# Nanobody substitutions against an IS21-like transposase C-terminal domain

The binder covers a surface made mostly of β-strands and the loops between them, where small hydrophobic side chains lie among several acidic ones. This surface belongs to the target, an Actinomycetes protein annotated as containing the C-terminal domain of a transposase for an IS21-like insertion sequence element. The binder is a 124-residue nanobody (VHH).

Target sequence: MRVQRRVGSRGWIAVAGQRIGVGIGHAGATVTVEEADGTFLITCTGQVVAEVARTTGKPIARFKVRKPQH

Starting nanobody: QVQLVESGGGLVQTGDSLRLSCAASGRIDSNTVLGWFRQAPGKERELVAAISLRRNREYYADFAKGRFTISRDNAKNMLYLRMSSLKPEDTAVYYCAAIEIVYRGGGFNAKHYWGQGTQVTVSS

Folding the sequences together gives this model.
Amino acid sequence: MRVQRRVGSRGWIAVAGQRIGVGIGHAGATVTVEEADGTFLITCTGQVVAEVARTTGKPIARFKVRKPQH
Amino acid sequence: QVQLVESGGGLVQTGDSLRLSCAASGRIDSNTVLGWFRQAPGKERELVAAISLRRNREYYADFAKGRFTISRDNAKNMLYLRMSSLKPEDTAVYYCAAIEIVYRGGGFNAKHYWGQGTQVTVSS
Repeated sequence: MRVQRRVGSRGWIAVAGQRIGVGIGHAGATVTVEEADGTFLITCTGQVVAEVARTTGKPIARFKVRKPQH
Repeated sequence: QVQLVESGGGLVQTGDSLRLSCAASGRIDSNTVLGWFRQAPGKERELVAAISLRRNREYYADFAKGRFTISRDNAKNMLYLRMSSLKPEDTAVYYCAAIEIVYRGGGFNAKHYWGQGTQVTVSS
């Protein structure tokens, strides 16, 4: 399963209700999340950024949900 | 301190199979992700497949699922990519990579080692 996420201003993304700190150096970038057997591999511009265990059972949304302004 | 050398690229026809090889020299520790990336002309480099030694997992890009297989020979320090049912859109330079990932309070650092790349060209 592959989805894209925009990195928040504090260096986080959200996948399946899980917050993942990928680092403030990636703020504003779009990352790709690949899932395999309960782990996520996160890449950006053809480089690996992070690999973390999935900690939630929520489905992975196929489309990005934009946050409300405010 | 890891050197990577790819081989096995070439010109093939649509529907062919091809196996890419990557010889690693130097130490590969348990925090390493090994992977294949590709870059087609005018496109960004993209993940093809990866083996995580950290988490004992294999990852595949959607376009590779069902057609490509990543594998590793620990004794020989080799990483492979078996590609089957090749299509013209698979034409790219394929890069082997070793990525050392460490978590430091609040974030990850990933050190990348890249090979020189091997050209795969798929004609129709």

All structures here are predicted, and every verdict on binding is computed from them rather than measured. Numbering runs sequentially along each chain and follows no antibody scheme.

At the outset, the binder's CDR2 lies across target residues E34 to L41 and E51 to A53. CDR3 covers the target's Q47, V48, A50 and V52, while framework residues F37 and R45 meet the target's G46 loop. Each design is built on the current lead, initially the starting nanobody, and compared with it. All substitutions are in the binder.

## Design 1: H112→S

It would seem that H112→S leaves predicted affinity for the target much lower. In the lead, this CDR3 histidine rests against target Q47 and V48 and hydrogen-bonds to the V48 backbone. Serine is probably too short to do the same, though the variant has no reliable placement on the target to confirm this. The starting nanobody remains the lead.

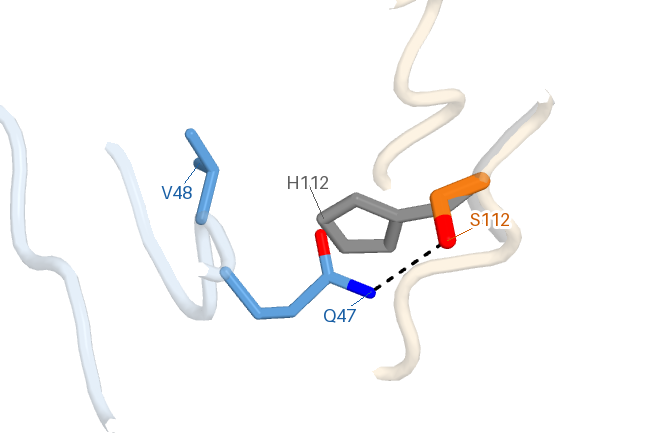
H112→S beside target Q47 and V48, with the old side chain gray, the new one orange and target residues blue. Only one of the repeated predictions is pictured each time, with dashes for its possible hydrogen bonds; the text follows the consensus of the predictions, so the two can differ.

## Design 2: R54→K/R57→N/Y59→F

When R54→K/R57→N/Y59→F is modeled, the complex is destabilized, and the lead stands. All three positions are in CDR2. R54 has a salt bridge and a hydrogen bond with target E51, which lysine only grazes. N57 trades arginine's bond to the target's D37 backbone for bonds to T39 and the A36 backbone. F59 still lies over the target's E34 to L41 stretch, but without a hydroxyl it cannot bond to T39 and E51.

Binder V33 gains contact with target E51, and binder I101 leaves target V48. Weaker polar pairing around E51 is a plausible cause, but no single substitution can be blamed.

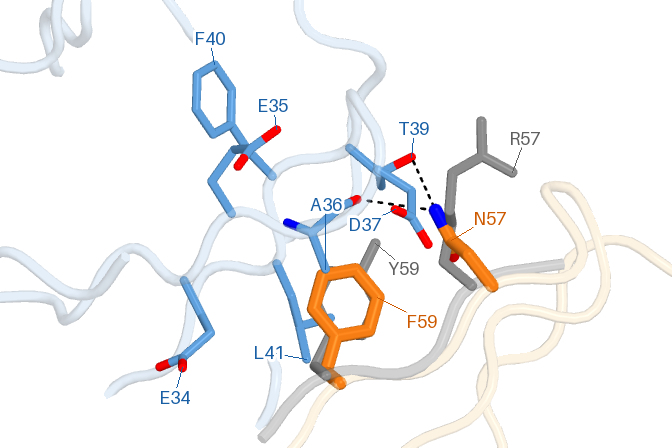
Y59→F and R57→N with target E34, A36, D37, T39 and L41.

## Design 3: S52→W/G106→F

S52→W/G106→F leaves the binder's predicted hold far looser than that of the current lead, which is kept. S52 in CDR2 hydrogen-bonds to target E51, and G106 in CDR3 skims target G21 and G23. Large aromatic rings could crowd either site, although the modeled complex is too uncertain to show which.

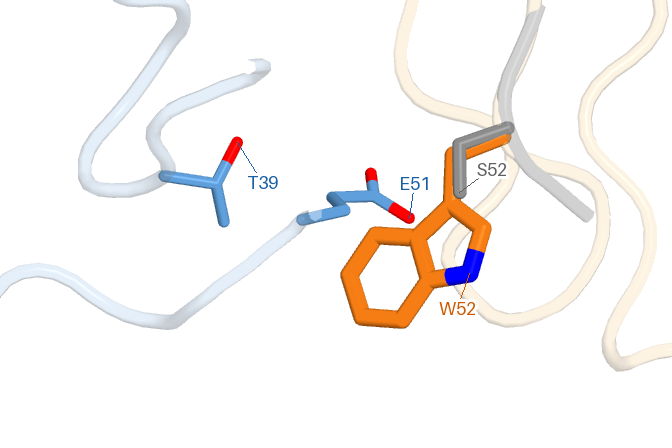
S52→W, overlaid on the lead's pose, with target T39 and E51.

## Design 4: A50→M

A50→M appears to lower computed affinity sharply and is dropped. The binder's A50, in CDR2, makes only slight contact with target L41. Methionine might seem a way to extend that hydrophobic contact, yet the variant finds no dependable binding position. There may simply be no room for a long side chain.

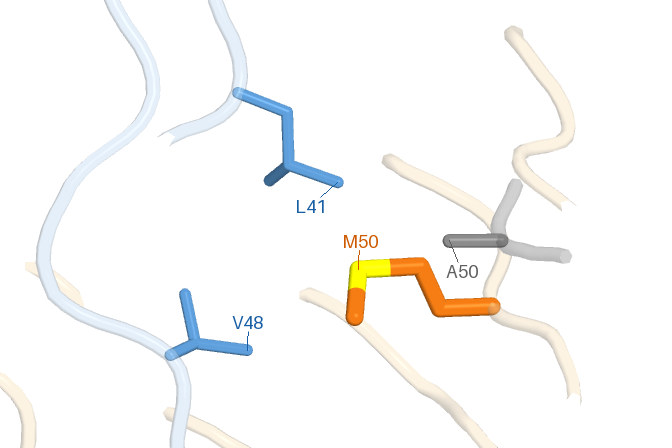
A50→M near target L41 and V48.

## Design 5: R55→K

With R55→K modeled, the complex is essentially unaffected, so the lead does not change. R55 in CDR2 lies along target T39, E51, V52 and A53, and lysine keeps only T39 and E51. Nearby, binder R57 picks up contact and a backbone hydrogen bond at target A36, which may compensate. Arginine itself does not seem essential at 55.

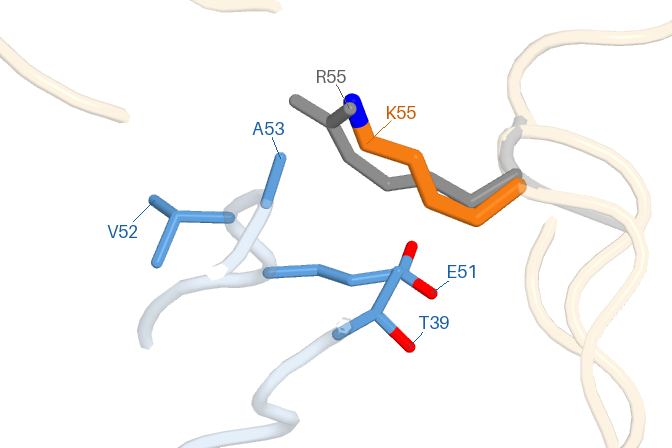
R55→K with target T39, E51, V52 and A53.

## Design 6: S52→N/Y59→P

S52→N/Y59→P greatly loosens the modeled hold on the target, leaving no trustworthy arrangement of the two chains. Both original residues hydrogen-bond to target E51, and Y59 also bonds to target T39 and covers a broad patch around it. Proline removes the ring and hydroxyl and is poorly suited to a strand, while asparagine enlarges position 52. Either could be responsible, and neither is kept.

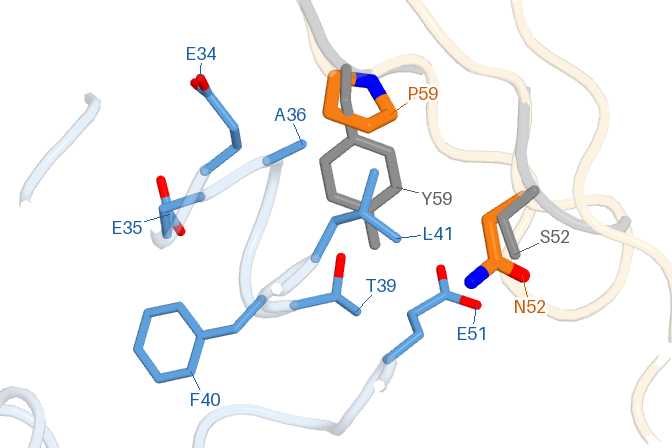
Y59→P and S52→N, overlaid on the lead's pose, with target E34, A36, T39, L41 and E51.

## Design 7: G106→N/A110→H/H112→Y

Predicted affinity seems much lower with G106→N/A110→H/H112→Y, and the lead is retained. Three CDR3 residues grow at once: G106 near target G21 and G23, A110 at the edge of target V48 and V49, and H112, which bonds to the V48 backbone. Crowding is possible, but the variant's placement is too doubtful to separate their effects.

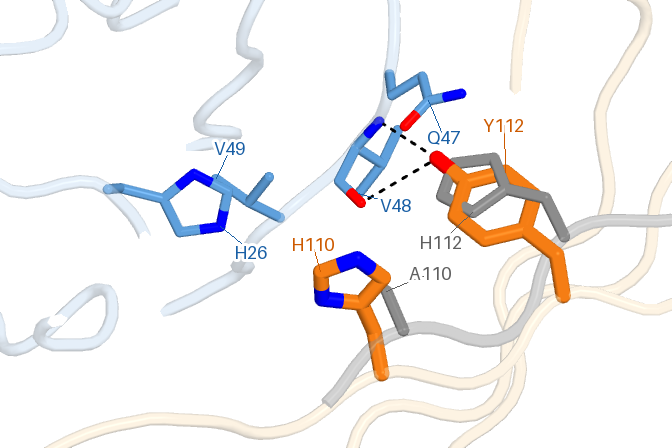
H112→Y and A110→H with target H26, Q47, V48 and V49.

## Design 8: R55→Y/Y59→F/F108→N

Modeling R55→Y/Y59→F/F108→N destabilizes the complex, so the set is not adopted. Y55 keeps arginine's contacts and adds a hydrogen bond to the target's A53 backbone. F59 again lacks the bonds to target T39 and E51. In CDR3, F108 covers target A50 and V52, whereas the smaller, polar asparagine reaches only A50.

Binder R54 also loses its bonds to target E51, and binder R57 its contact with target T39, while binder V33 gains target L41. Both designs containing F59 fare worse, which suggests that the hydroxyl matters, though neither tests it alone.

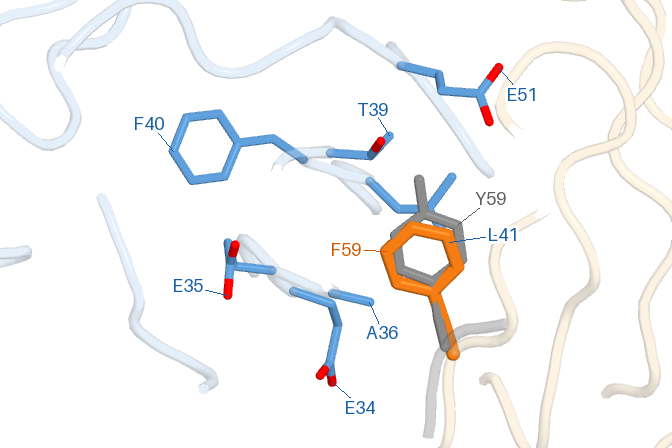
Y59→F with target E34, A36, T39, L41 and E51.

## Design 9: R55→G/R57→P

R55→G/R57→P makes the computed hold much looser, and the lead stays. These arginines cover target D37, T39 and E51 to A53, with R57 bonding to the D37 backbone. Glycine and proline offer little reach and could reshape CDR2, a likely reason why no convincing complex emerges.

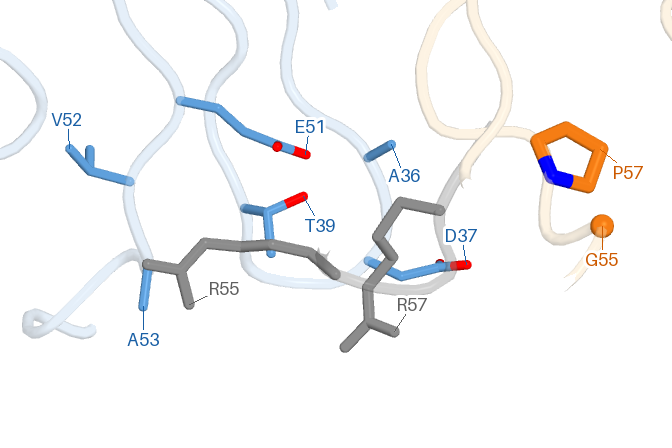
R55→G and R57→P, overlaid on the lead's pose, with target D37, T39, E51, V52 and A53.

## Design 10: R57→K/H112→Y

It would seem that R57→K/H112→Y leaves predicted affinity far lower, and the pair is discarded. Lysine preserves the positive charge beside target D37, while tyrosine puts a larger ring where histidine bonds to the target's V48 backbone. The variant cannot be placed with confidence, so contacts do not explain the drop.

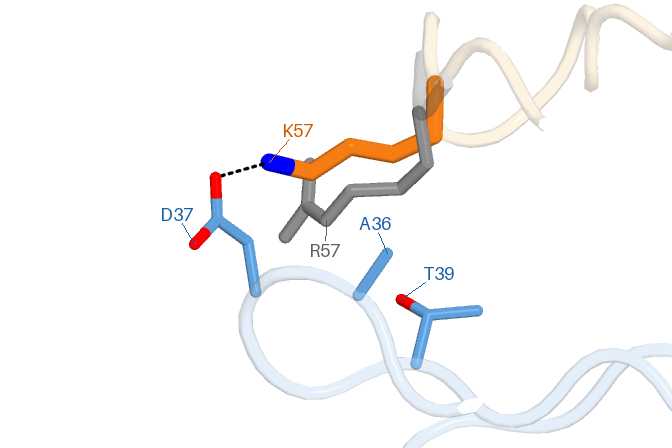
R57→K with target A36, D37 and T39.

## Design 11: H112→F

When H112→F is modeled, the complex is strongly destabilized and its geometry becomes uncertain. Phenylalanine retains a ring to set against target Q47 and V48, but its side chain cannot hydrogen-bond. Together with H112→S, this suggests that the site needs both reach and a polar group. The starting nanobody is still the lead.

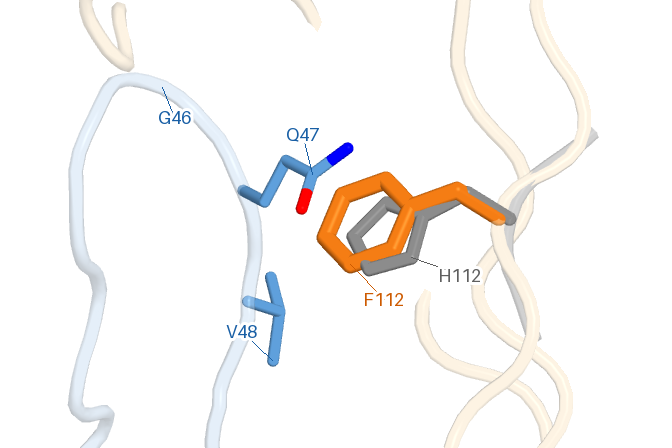
H112→F, overlaid on the lead's pose, with target G46, Q47 and V48.

## Design 12: R55→Y/R57→K/G107→N

R55→Y/R57→K/G107→N tightens the predicted hold, and this design becomes the current lead. Y55 covers the same target residues as arginine and adds the bond to the A53 backbone. K57 keeps the bond to the target's D37 backbone and forms a salt bridge with its acidic side chain. In CDR3, G107 only brushes target G21, whereas N107 sits against G21 and G23 and bonds to the G23 backbone.

Binder F108 now reaches target I20 and E51 and pairs backbone to backbone with target G21. These gains apparently outweigh the loss of binder R54's bonds to target E51 and binder I101's contact with target V48. Y55 and K57 have each appeared in a poorer design, so context matters, and the credit belongs to the set.

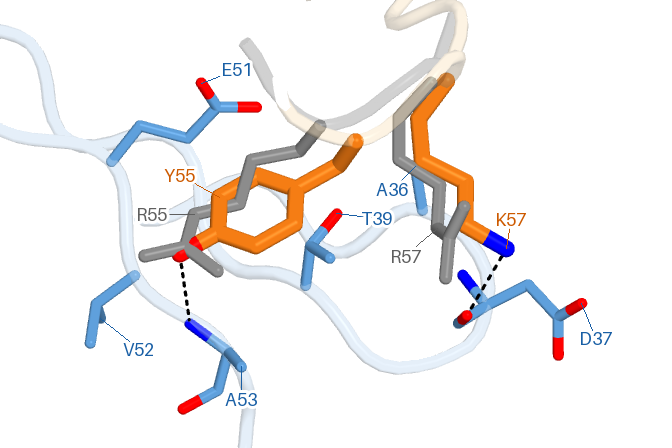
R55→Y and R57→K with target D37, T39, E51, V52 and A53.

## Design 13: V33→L

V33→L appears to raise predicted affinity and is carried forward in the new lead. Valine at this CDR1 position hardly reaches target L41 and E51, while leucine settles against both. Its extra carbon probably fills a gap beside L41 and the aliphatic part of E51. Binder F108 gives up its own contact with E51.

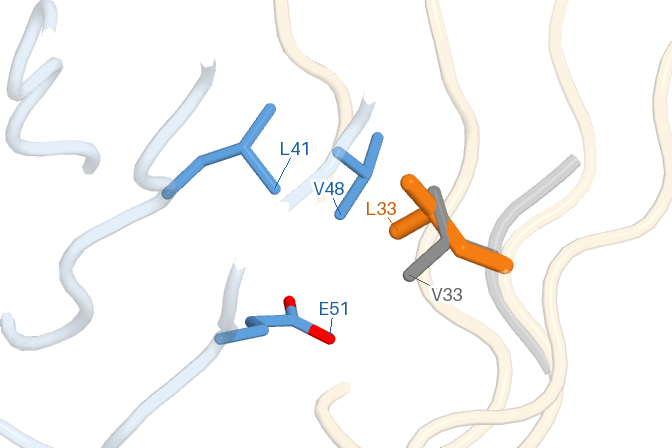
V33→L with target L41, V48 and E51.

## Design 14: H112→Y

When H112→Y is modeled alone on this lead, the complex is about as stable as before, and histidine stays. Tyrosine keeps the hydrogen bond to the target's V48 backbone but loses the close fit against Q47 and V48. The framework adjusts: binder F37 and R45 shift from target G46 to Q47, and binder L47 forms a backbone bond with G46.

The result fits a need for a long hydrogen-bonding side chain at 112. Tyrosine's poor showing in designs 7 and 10 may reflect the accompanying substitutions or the earlier lead.

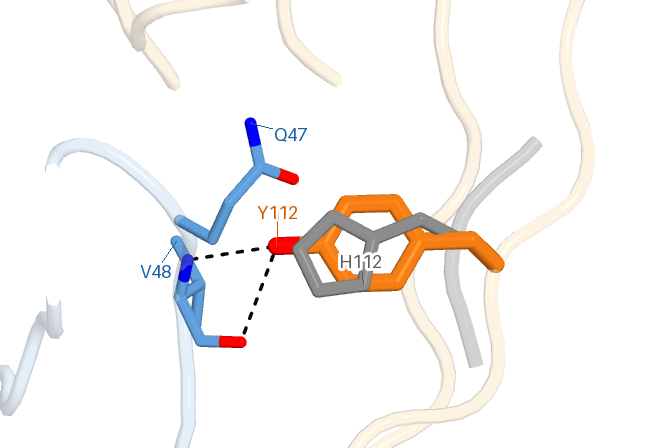
H112→Y with target Q47 and V48.

## Design 15: K57→S/I99→P/A110→S

K57→S/I99→P/A110→S leaves the modeled hold far looser than the current lead's, with no credible docking, and is set aside. Serine cannot replace K57's salt bridge to target D37. Proline may distort the base of CDR3, where I99 touches target V48. A110 has only marginal contact with target V48 and V49, and the effect of serine there cannot be separated from the rest.

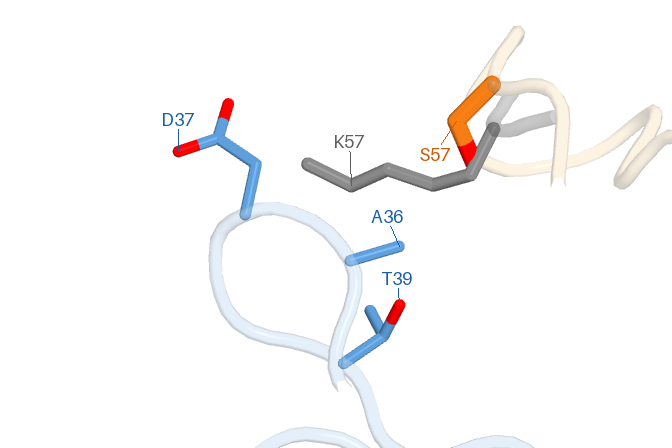
K57→S, overlaid on the lead's pose, with target A36, D37 and T39.

## Design 16: S52→T

It would seem that S52→T leaves computed affinity much lower, so serine is retained. Threonine keeps the hydrogen bond to target E51 and even adds contact with it. Its neighbors suffer, however: binder Y59 loses its bond to target T39 and its close fit against E51, and binder K57 loses contact with T39. One extra methyl group may be enough to disturb this cluster, consistent with the poor results of designs carrying tryptophan or asparagine here.

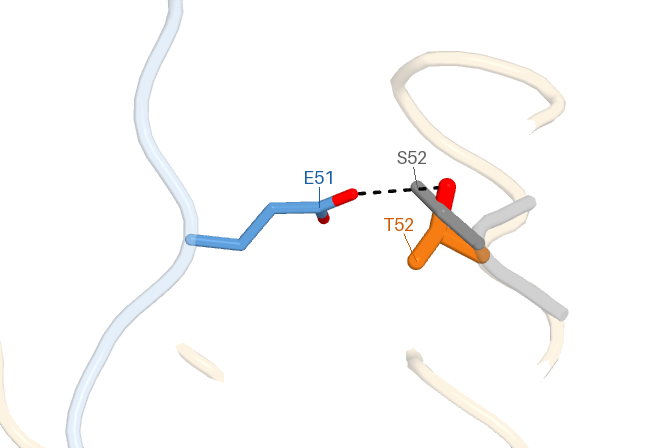
S52→T beside target E51.

## Design 17: Y59→K/I99→F/A110→E

Modeling Y59→K/I99→F/A110→E strongly destabilizes the complex, and the lead is unchanged. Lysine could in principle suit the acidic target residues E34 and E51, but it gives up the tyrosine ring and the hydroxyl that bonds to T39 and E51. Phenylalanine adds bulk beside target V48, and glutamate brings charge near the hydrophobic V48 and V49. With no reliable structure, these remain possible causes only.

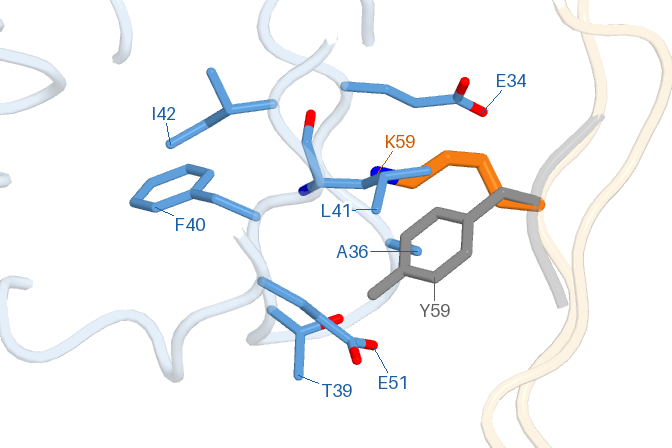
Y59→K, overlaid on the lead's pose, with target E34, A36, T39, L41 and E51.

## Design 18: F108→Y/N109→S

F108→Y/N109→S makes the predicted hold tighter and gives a new lead. Like phenylalanine, Y108 lies against target I20, A50 and V52 and keeps the backbone bond to G21. S109, like asparagine, is only just in reach of target V49. The unchanged contacts explain neither the gain nor which substitution supplies it.

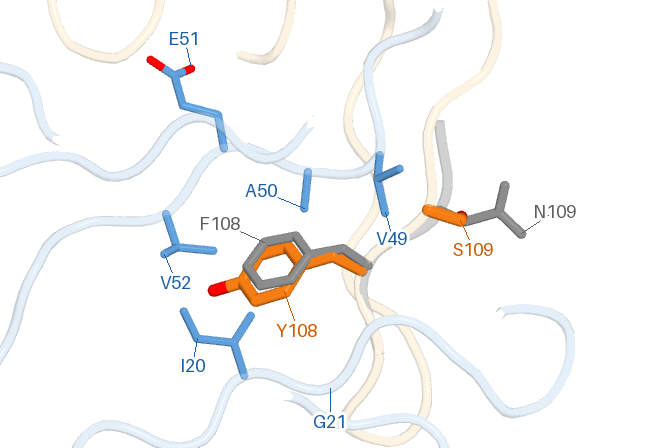
F108→Y and N109→S with target I20, G21, V49, A50 and V52.

## The resulting nanobody

Design 18 is the best overall. It carries V33→L/R55→Y/R57→K/G107→N/F108→Y/N109→S and is predicted to bind far better than the starting nanobody, with a confidently modeled interface. In that model the framework also reaches target R2, through the backbone of Y60 and a salt bridge from D62, although binder K65 places a like charge nearby.

Final sequence: QVQLVESGGGLVQTGDSLRLSCAASGRIDSNTLLGWFRQAPGKERELVAAISLRYNKEYYADFAKGRFTISRDNAKNMLYLRMSSLKPEDTAVYYCAAIEIVYRGGNYSAKHYWGQGTQVTVSS

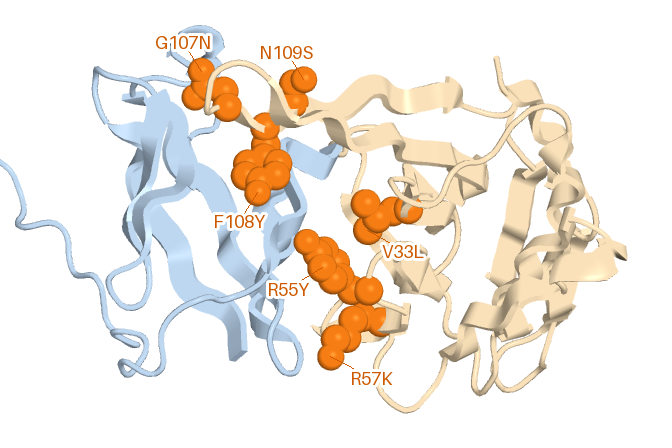
The whole final complex, with the target pale blue, the binder pale orange and side chains that differ from the start shown as orange spheres.

## What this target wants from a binder

The predictions favor a closely fitted CDR2 around target T39 and E51, with serine at binder position 52 and tyrosine at 59 supplying hydrogen bonds. Alanine suits 50, and leucine improves on valine at 33 in CDR1. Lysine at 57 pairs with target D37, and tyrosine at 55 reaches the target's A53 backbone, though their benefit is seen only together with N107.

In CDR3, they favor asparagine at 107 against the target's G23 loop and an aromatic ring at 108 over target I20, A50 and V52, best as tyrosine alongside S109. The hydrophobic I99 stays against target V48. Position 112 needs to reach the V48 backbone with a hydrogen bond, which histidine does and tyrosine can also do in the later lead.

The models argue against added bulk at 50 or 52, and against serine or phenylalanine at 112. Less certainly, because these changes come only in combinations, they disfavor replacing Y59, enlarging G106 or A110, and placing proline at 57, 59 or 99.